# Reading a nanobody interface against a DUF5655 protein

The target was a DUF5655 domain-containing protein from Eubacteriales, possibly a single domain of it.

Target sequence: MDVLRFFDRRPRELELYQAFAAKVLAARPDTHIRVLKSQITLENRHGFAFVSLPRRKVGEPSVVVSIGLPYRISSPRIWMAVEPYPNRWTHHLLLSDETQLDAELMGWITEAAAFAAAK

Starting nanobody (VHH), the binder: QVQLQESGGGLVQPGGSLRLSCAASGSSISNYVMGWYRQPPGKQREWVATIRPDGRTNYADSVKGRFAISRDNAKNTVYLQMNDLKPEDTAVYYCNAVWGALDSWGQGTQVTVSS

Computed backbone of the complex, before any changes:
């Protein structure tokens, strides 16, 4: 509903989000998207991916994609990973270009969706 | 974004008890994973306890059996009951709230365990 307000005066970030959301929905059309004040949730039975704006200055327009998995990804693409409780890792990565919506990222999205559905 | 304010810290003798509170505002905590962390003098911040939206809890080994985390979503508040306190429990205690990309911290409350 409020995607335009979420990305107010941030047209490049909106484009990146829209490209990401389109790929996720194409692969998983039953995904429910909620636009909140500070993040956008992509969920099935539970949230499996989240989109937000970087809190710290980054060099170019970007969005943060956050992904929940039962293990820690060891890729250099992961900007930060936190384990709020055992066997639940939230990974944060920057999306600054549509070519980064590749098979690796979409593979992680697939795993995250399966993990969220099995909870 | 949720704002967090801890309270209930203080000076207590070894063997004593304290109950910390973390009052949340700006948003409901019902979807958040809530946690307590502590920073002992001269050390890095360390995890203490976590409570999930569904009520399941996890504890650091050093506090198991002595500390209990709980949440009251209706009051938008999380608690840490600390029993059988030891000098090594002396630290600034921080409340944390996590939901997806959202990660919020309180300002901390000092707990000092000293005879």
């Amino acid at each position: 509903m409020d995607v335009l307000r979420f990305f107010d005066r941030r047209p490049r970030e909106l484009e990146l989000y829209q490209a990401f959301a389109a790929k996720v929905l194409a692969a998983r059309p039953d995904t429910h998207i909620r636009v909140l004040k500070s993040q956008i949730t992509l969920e099935n039975r539970h949230g499996f991916a989240f989109v937000s704006l970087p809190r710290r200055k980054v060099g170019e327009p970007s969005v943060v994609v956050s992904i929940g998995l039962p293990y820690r990804i060891s890729s250099p693409r992961i900007w930060m990973a936190v384990e709020p409780y055992p066997n639940r890792w939230t990974h944060h990565l920057l999306l600054s270009d549509e070519t980064q919506l590749d098979a690796e990222l979409m593979g992680w999205i697939t795993e995250a969706a399966a993990f969220a559905a099995a909870k | 974004q949720v704002q967090l304010q801890e309270s209930g810290g203080g000076l207590v003798q070894p063997g004593g008890s304290l109950r910390l509170s973390c009052a949340a505002s700006g948003s409901s905590i019902s979807n958040y994973v809530m946690g307590w962390y502590r920073q002992p003098p001269g050390k890095q911040r360390e995890w203490v306890a976590t409570i999930r939206p569904d009520g399941r809890t996890n504890y650091a080994d050093s506090v198991k059996g002595r500390f209990a985390i709980s949440r009251d979503n209706a009051k938008n508040t999380v608690y840490l009951q600390m029993n059988d306190l030891k000098p090594e429990d002396t630290a600034v205690y921080y409340c944390n709230a996590v939901w997806g990309a959202l990660d919020s911290w309180g300002q901390g409350t000092q707990v000092t365990v000293s005879s």

Residues are numbered sequentially along each chain, not by an antibody scheme. Every structure and outcome here was computed, and none was checked at the bench.

The site combined a strand surface, including target F50 and T90, with neighbouring loops. On one side, the binder's CDR3 met target L36, S38, Q39 and R55. On the other, binder V33 in CDR1 and T50, R52 and N58 in CDR2 gathered around the target's P84–Y85–P86 loop. Each variant was built on, and compared with, the best design so far, called the incumbent.

## 1. N58→T + W99→Y + L102→V

This variant was predicted to be severely damaging. Binder N58 had rested against target P86, W99 against L36, and L102 against S38 and Q39. All three side chains shrank, and the model could no longer place the binder reliably. The loss could not be assigned to any one change.

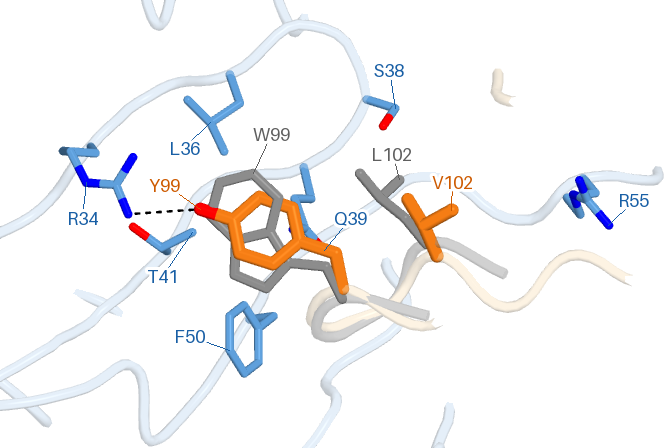
W99→Y and L102→V near target L36, S38 and Q39, with old side chains gray, new ones orange and target residues blue. Only one of the repeated predictions is pictured each time, with dashes for its possible hydrogen bonds; the discussion ignores those that don't recur across predictions.

## 2. A101→T

Predicted affinity was far lower with A101→T. Binder A101 had hydrogen-bonded to target Q39 through its backbone, and the variant had no dependable pose. Threonine has the same backbone groups, so the likelier problem was its branched side chain crowding a close approach.

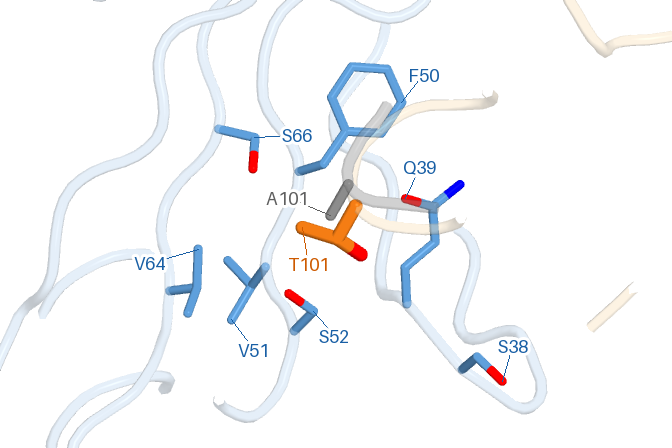
A101→T, overlaid on the earlier pose, near target Q39, F50 and S52.

## 3. R52→Q + G100→Q + L102→N

These changes were expected to hurt badly. Binder R52 had lain against target Y85, L102 had covered S38 and Q39, and G100 had only grazed Q39, F50, S66, T90 and H92. No convincing complex formed. Three new amides may have been costly to bury without hydrogen-bond partners.

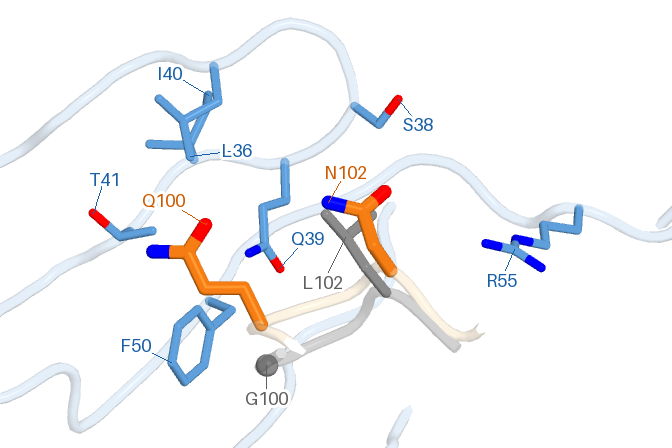
G100→Q and L102→N, overlaid on the earlier pose, near target S38, Q39 and F50.

## 4. W99→Y

On its own, W99→Y scored far below the incumbent. The binder's tryptophan had pressed against target L36 while its backbone bonded to Q39, and tyrosine left the placement uncertain. Aromatic character was evidently not enough, perhaps because the broad indole ring was needed to seat the loop. This change alone could have accounted for variant 1.

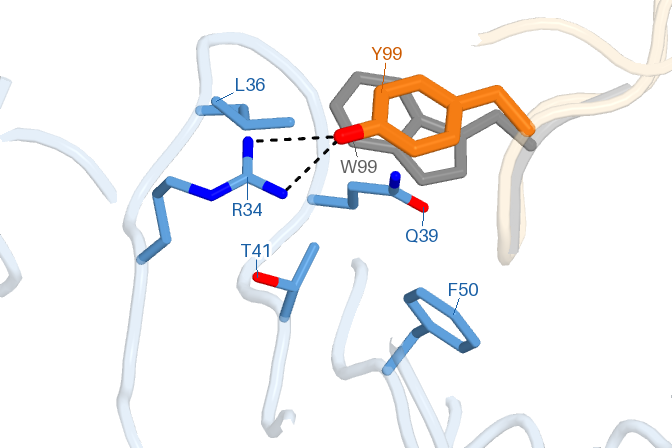
W99→Y beside target L36, Q39 and F50.

## 5. W99→Y + G100→L + L102→F

Predicted affinity again dropped steeply. Extra hydrophobic bulk at binder positions 100 and 102, previously near target F50 and S38 respectively, did not restore a reliable pose. Since W99→Y was already damaging, the result said little about the other two changes.

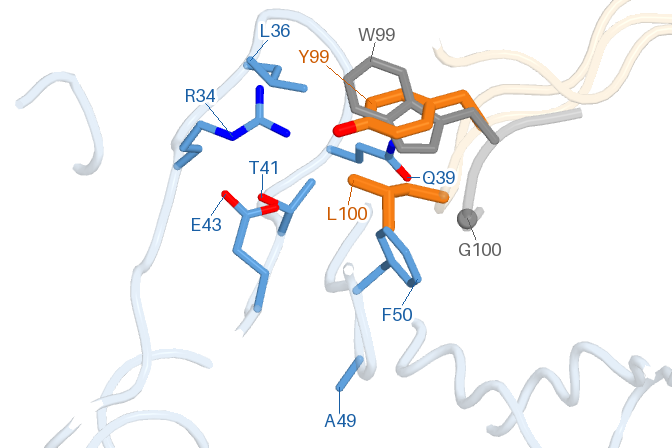
W99→Y and G100→L, overlaid on the earlier pose, near target L36, Q39 and F50.

## 6. R52→L

R52→L was predicted to be very damaging in this background. Binder R52 had packed against target Y85, and the leucine variant could not be placed with confidence. Leucine can also pack on an aromatic ring, so the contacts did not explain the result.

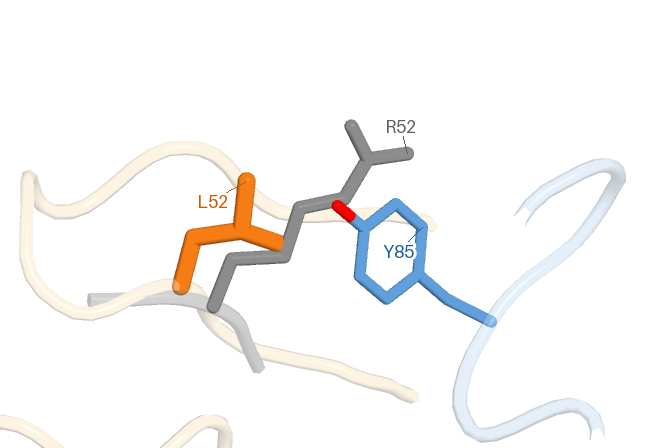
R52→L beside target Y85.

## 7. V33→M + A101→Y + L102→H

The combination scored well below the incumbent. Binder V33 had touched target Y85, while A101 and L102 had met Q39, and no trustworthy pose remained. A tyrosine at 101 would fit the crowding suspected in variant 2, though both sides of the interface had been altered.

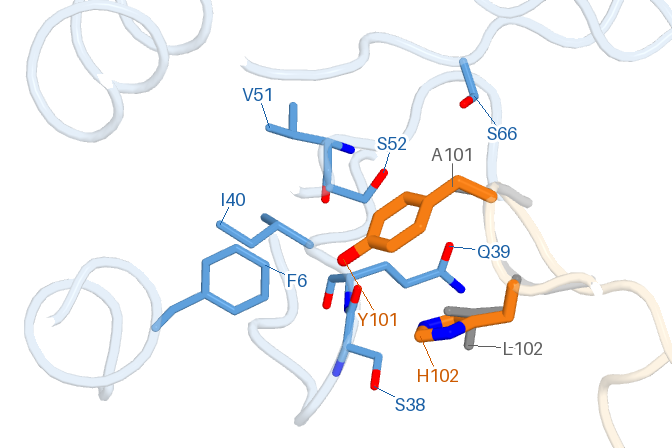
A101→Y and L102→H, overlaid on the earlier pose, near target S38, Q39 and S52.

## 8. V33→N + A101→L + D103→E

A large fall in predicted affinity followed. Binder V33 had supplied a nonpolar contact to target Y85, and the backbones of A101 and D103 had bonded to target Q39 and R55, respectively. The model found no settled arrangement. Enlarging position 101 was again a suspect, but was not isolated.

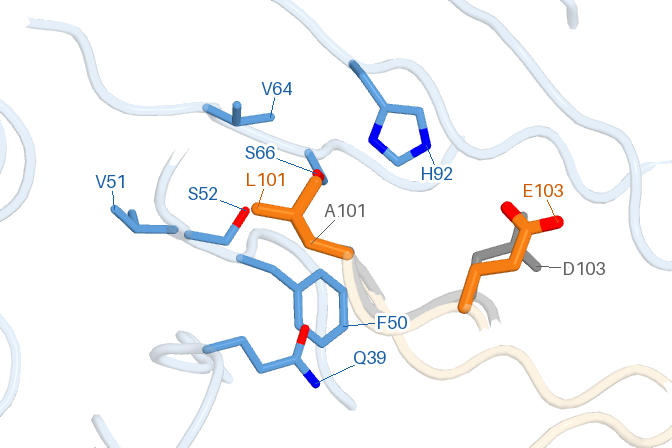
A101→L and D103→E, overlaid on the earlier pose, near target Q39, F50 and S52.

## 9. V33→T + V98→I + L102→M

This set was predicted to be advantageous, and it became the incumbent. Binder T33, similar in shape to valine, kept the contact with target Y85. I98 reached target P84, whereas V98 had made no consistent contact. M102 lay against target S38 and Q39 as leucine had. The added packing or methionine's flexibility may have helped, but the gain belonged to the set.

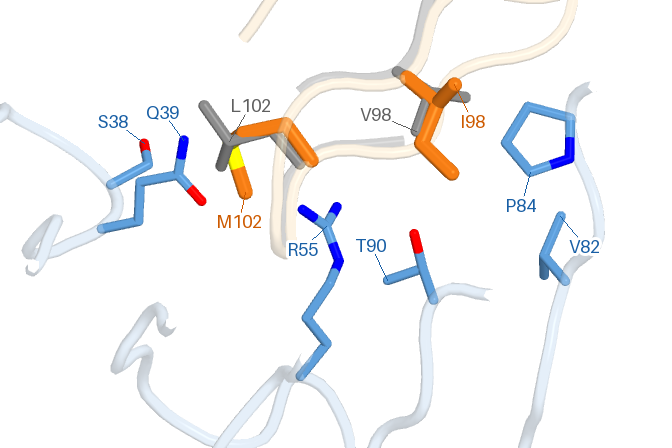
V98→I and L102→M near target P84, S38 and Q39.

## 10. G100→V

G100→V was expected to hurt considerably. Binder G100 had skimmed target Q39, F50 and their neighbours, and valine gave no reliable pose. Light contact need not mean spare room: glycine may have allowed a close fit or a backbone turn that other residues disfavor.

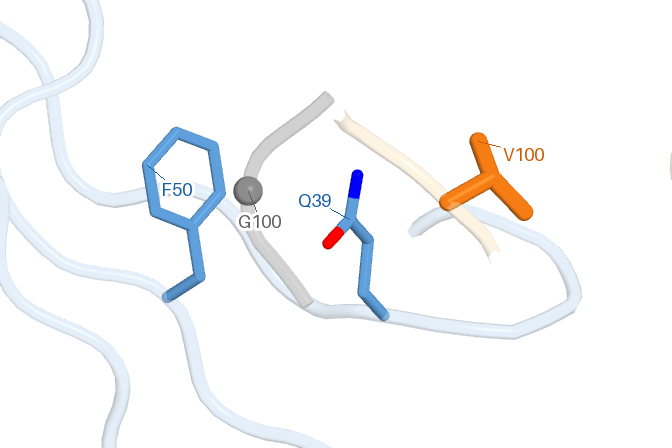
G100→V, overlaid on the earlier pose, near target Q39 and F50.

## 11. R52→K + N58→S + I98→L

Predicted affinity was much lower for this variant. In the incumbent, binder R52 had met target Y85, N58 had met Y85 and P86, and I98 had met P84. The changes were chemically mild, but all bore on one target loop, and the pose became uncertain. Their separate effects were unknown.

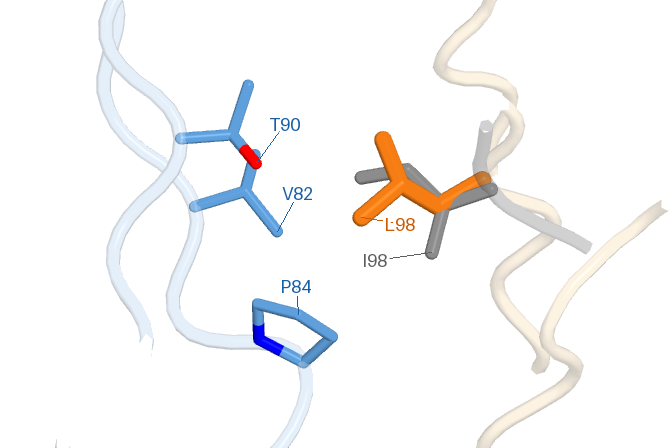
I98→L near target V82, P84 and T90.

## 12. R52→N + N58→R + G100→L

These changes scored far below the incumbent. Binder positions 52 and 58 had packed along the target's Y85 loop, and the variant had no convincing placement. Losing G100 beside target F50 was a plausible cause given variant 10, although the CDR2 changes may have contributed.

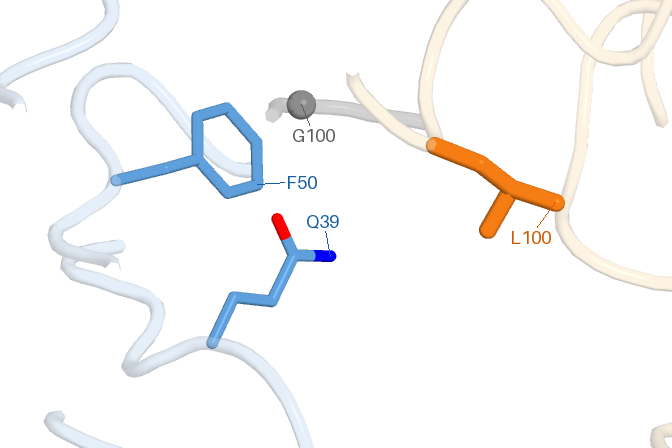
G100→L, overlaid on the earlier pose, near target Q39 and F50.

## 13. G100→E + A101→S + D103→W

The model predicted severe damage from this trio. Binder G100 and A101 had sat close to target Q39, while D103 by then only brushed target V82. No dependable complex emerged. Glutamate brought both bulk and charge to position 100, so the modest A101→S change could not be judged separately.

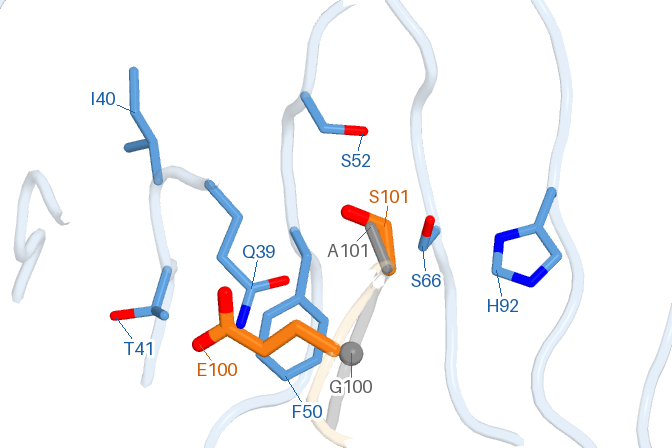
G100→E and A101→S, overlaid on the earlier pose, near target Q39, F50 and H92.

## 14. T50→S

Predicted affinity was higher with T50→S, and this variant took over as incumbent. Binder T50 had hydrogen-bonded to the backbone of target P84 and packed against Y85. Serine kept the bond but lost the packing. The hydroxyl was apparently the useful part, and removing the methyl group may have let the target loop settle more comfortably.

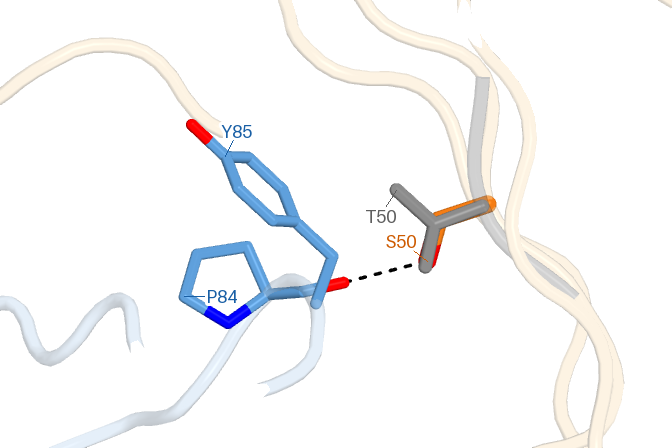
T50→S beside target P84 and Y85.

## 15. T33→Y

T33→Y was expected to hurt substantially. Binder T33 had touched target Y85, whereas tyrosine touched both P84 and Y85 and hydrogen-bonded to K119, the last residue of the target chain. These richer contacts did not explain the loss. The large ring may have carried a cost in fit that outweighed them.

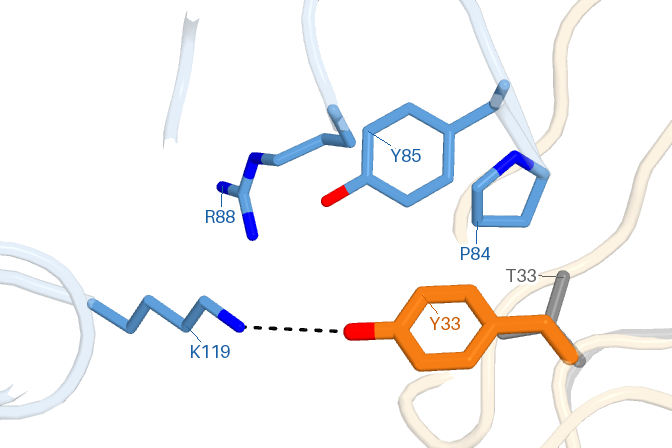
T33→Y near target P84, Y85 and K119.

## 16. S50→K + R52→Y + I98→L

This variant fell far below the incumbent in predicted affinity. Binder S50 had bonded to the backbone of target P84, I98 had packed on that proline, and R52 on Y85. The binder could no longer be placed reliably. A long lysine probably could not reproduce serine's short-range bond, though the other changes remained possible causes.

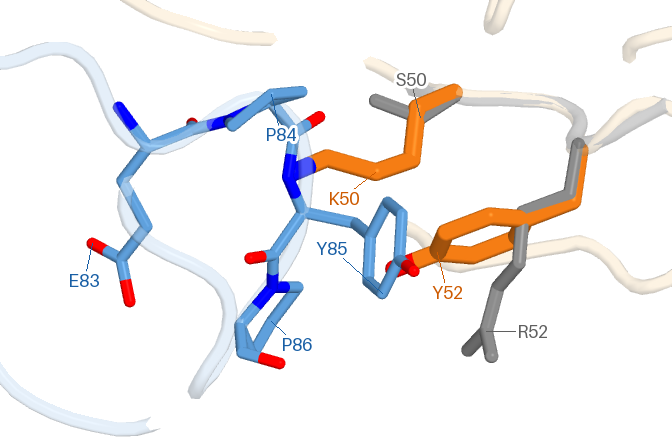
S50→K and R52→Y, overlaid on the earlier pose, near target P84, Y85 and P86.

## 17. R52→L + N58→D + I98→V

Together these were expected to help, and they were carried into a new incumbent. Binder L52 packed against target R88 as well as Y85. D58 kept the contacts with target Y85 and P86, and V98, the original residue restored, still reached P84.

Neighbouring contacts shifted too. Binder S50 gained packing on target Y85 while T33 lost it, and the backbone of binder T57 formed a hydrogen bond to that tyrosine. Binder R56 came near target R88, a potentially repulsive pairing.

Removing a positive charge and adding a negative one may have suited the surroundings of target R88. Yet R52→L alone had been very damaging in variant 6, so its effect apparently depended on the accompanying changes or those adopted earlier.

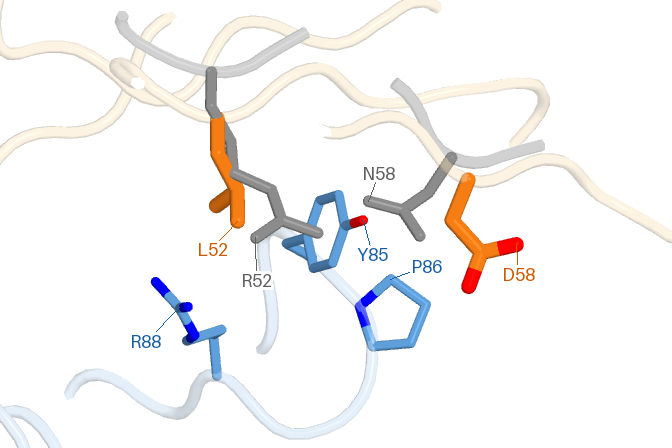
R52→L and N58→D beside target Y85, P86 and R88.

## 18. G100→Y

G100→Y scored far below the incumbent. Unlike the lightly touching glycine, binder Y100 packed against target Q39, T41 and F50. Elsewhere, binder Q1 and V98 gained contacts with target R55 and V82, and binder Y37 bonded to the backbone of target E83. However, binder L52 lost target R88, T57 lost its bond to Y85, and W99 lost F50. Making room for the ring seems to have shifted the binder at the expense of established contacts.

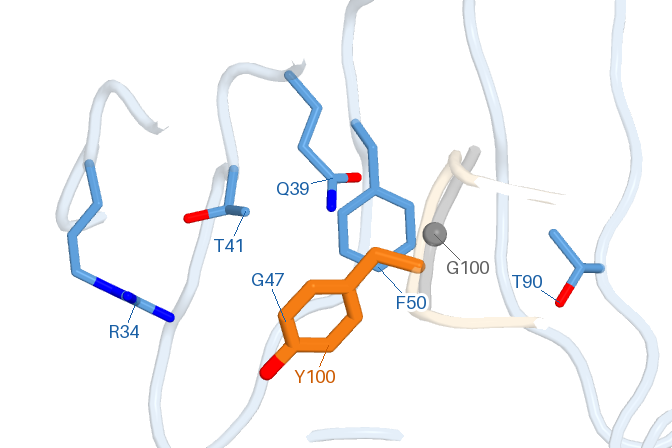
G100→Y near target Q39, T41 and F50.

## The best design

Variant 17 was the best overall, with a confidently modelled interface and far higher predicted affinity than the start. Its net changes were V33→T + T50→S + R52→L + N58→D + L102→M.

Final sequence: QVQLQESGGGLVQPGGSLRLSCAASGSSISNYTMGWYRQPPGKQREWVASILPDGRTDYADSVKGRFAISRDNAKNTVYLQMNDLKPEDTAVYYCNAVWGAMDSWGQGTQVTVSS

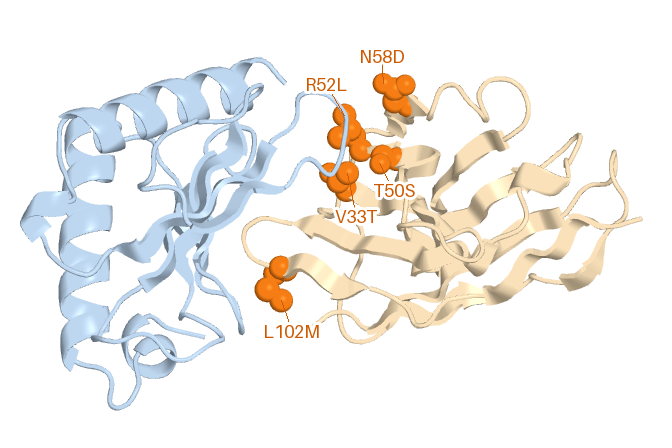
The final complex, with the target pale blue, the binder pale orange and side chains that differ from the start as orange spheres.

## What this target wants from a binder

Around target L36, Q39 and F50, the predictions favored a broad aromatic followed by two very small residues. Binder W99 covered L36 and F50, and the backbones of W99 and A101 bonded to Q39. Every variant replacing W99, G100 or A101 fared much worse, and single changes confirmed that sensitivity at each position. Binder M102 offered a flexible, nonpolar surface to target S38 and Q39, though its benefit was never isolated.

At the target's P84–Y85–P86 loop, the predictions favored compact side chains. A small hydroxyl at binder position 50 bonded to the P84 backbone, with serine preferred over threonine. Binder T33 and V98 flanked target P84, and framework W47 met P86. Binder L52 and D58 packed against target Y85, supported by the backbone bond from T57, but were favored only as part of a combination.

The predictions argued against shrinking binder W99, enlarging positions 100 or 101, or putting tyrosine at 33, even where added bulk made new contacts.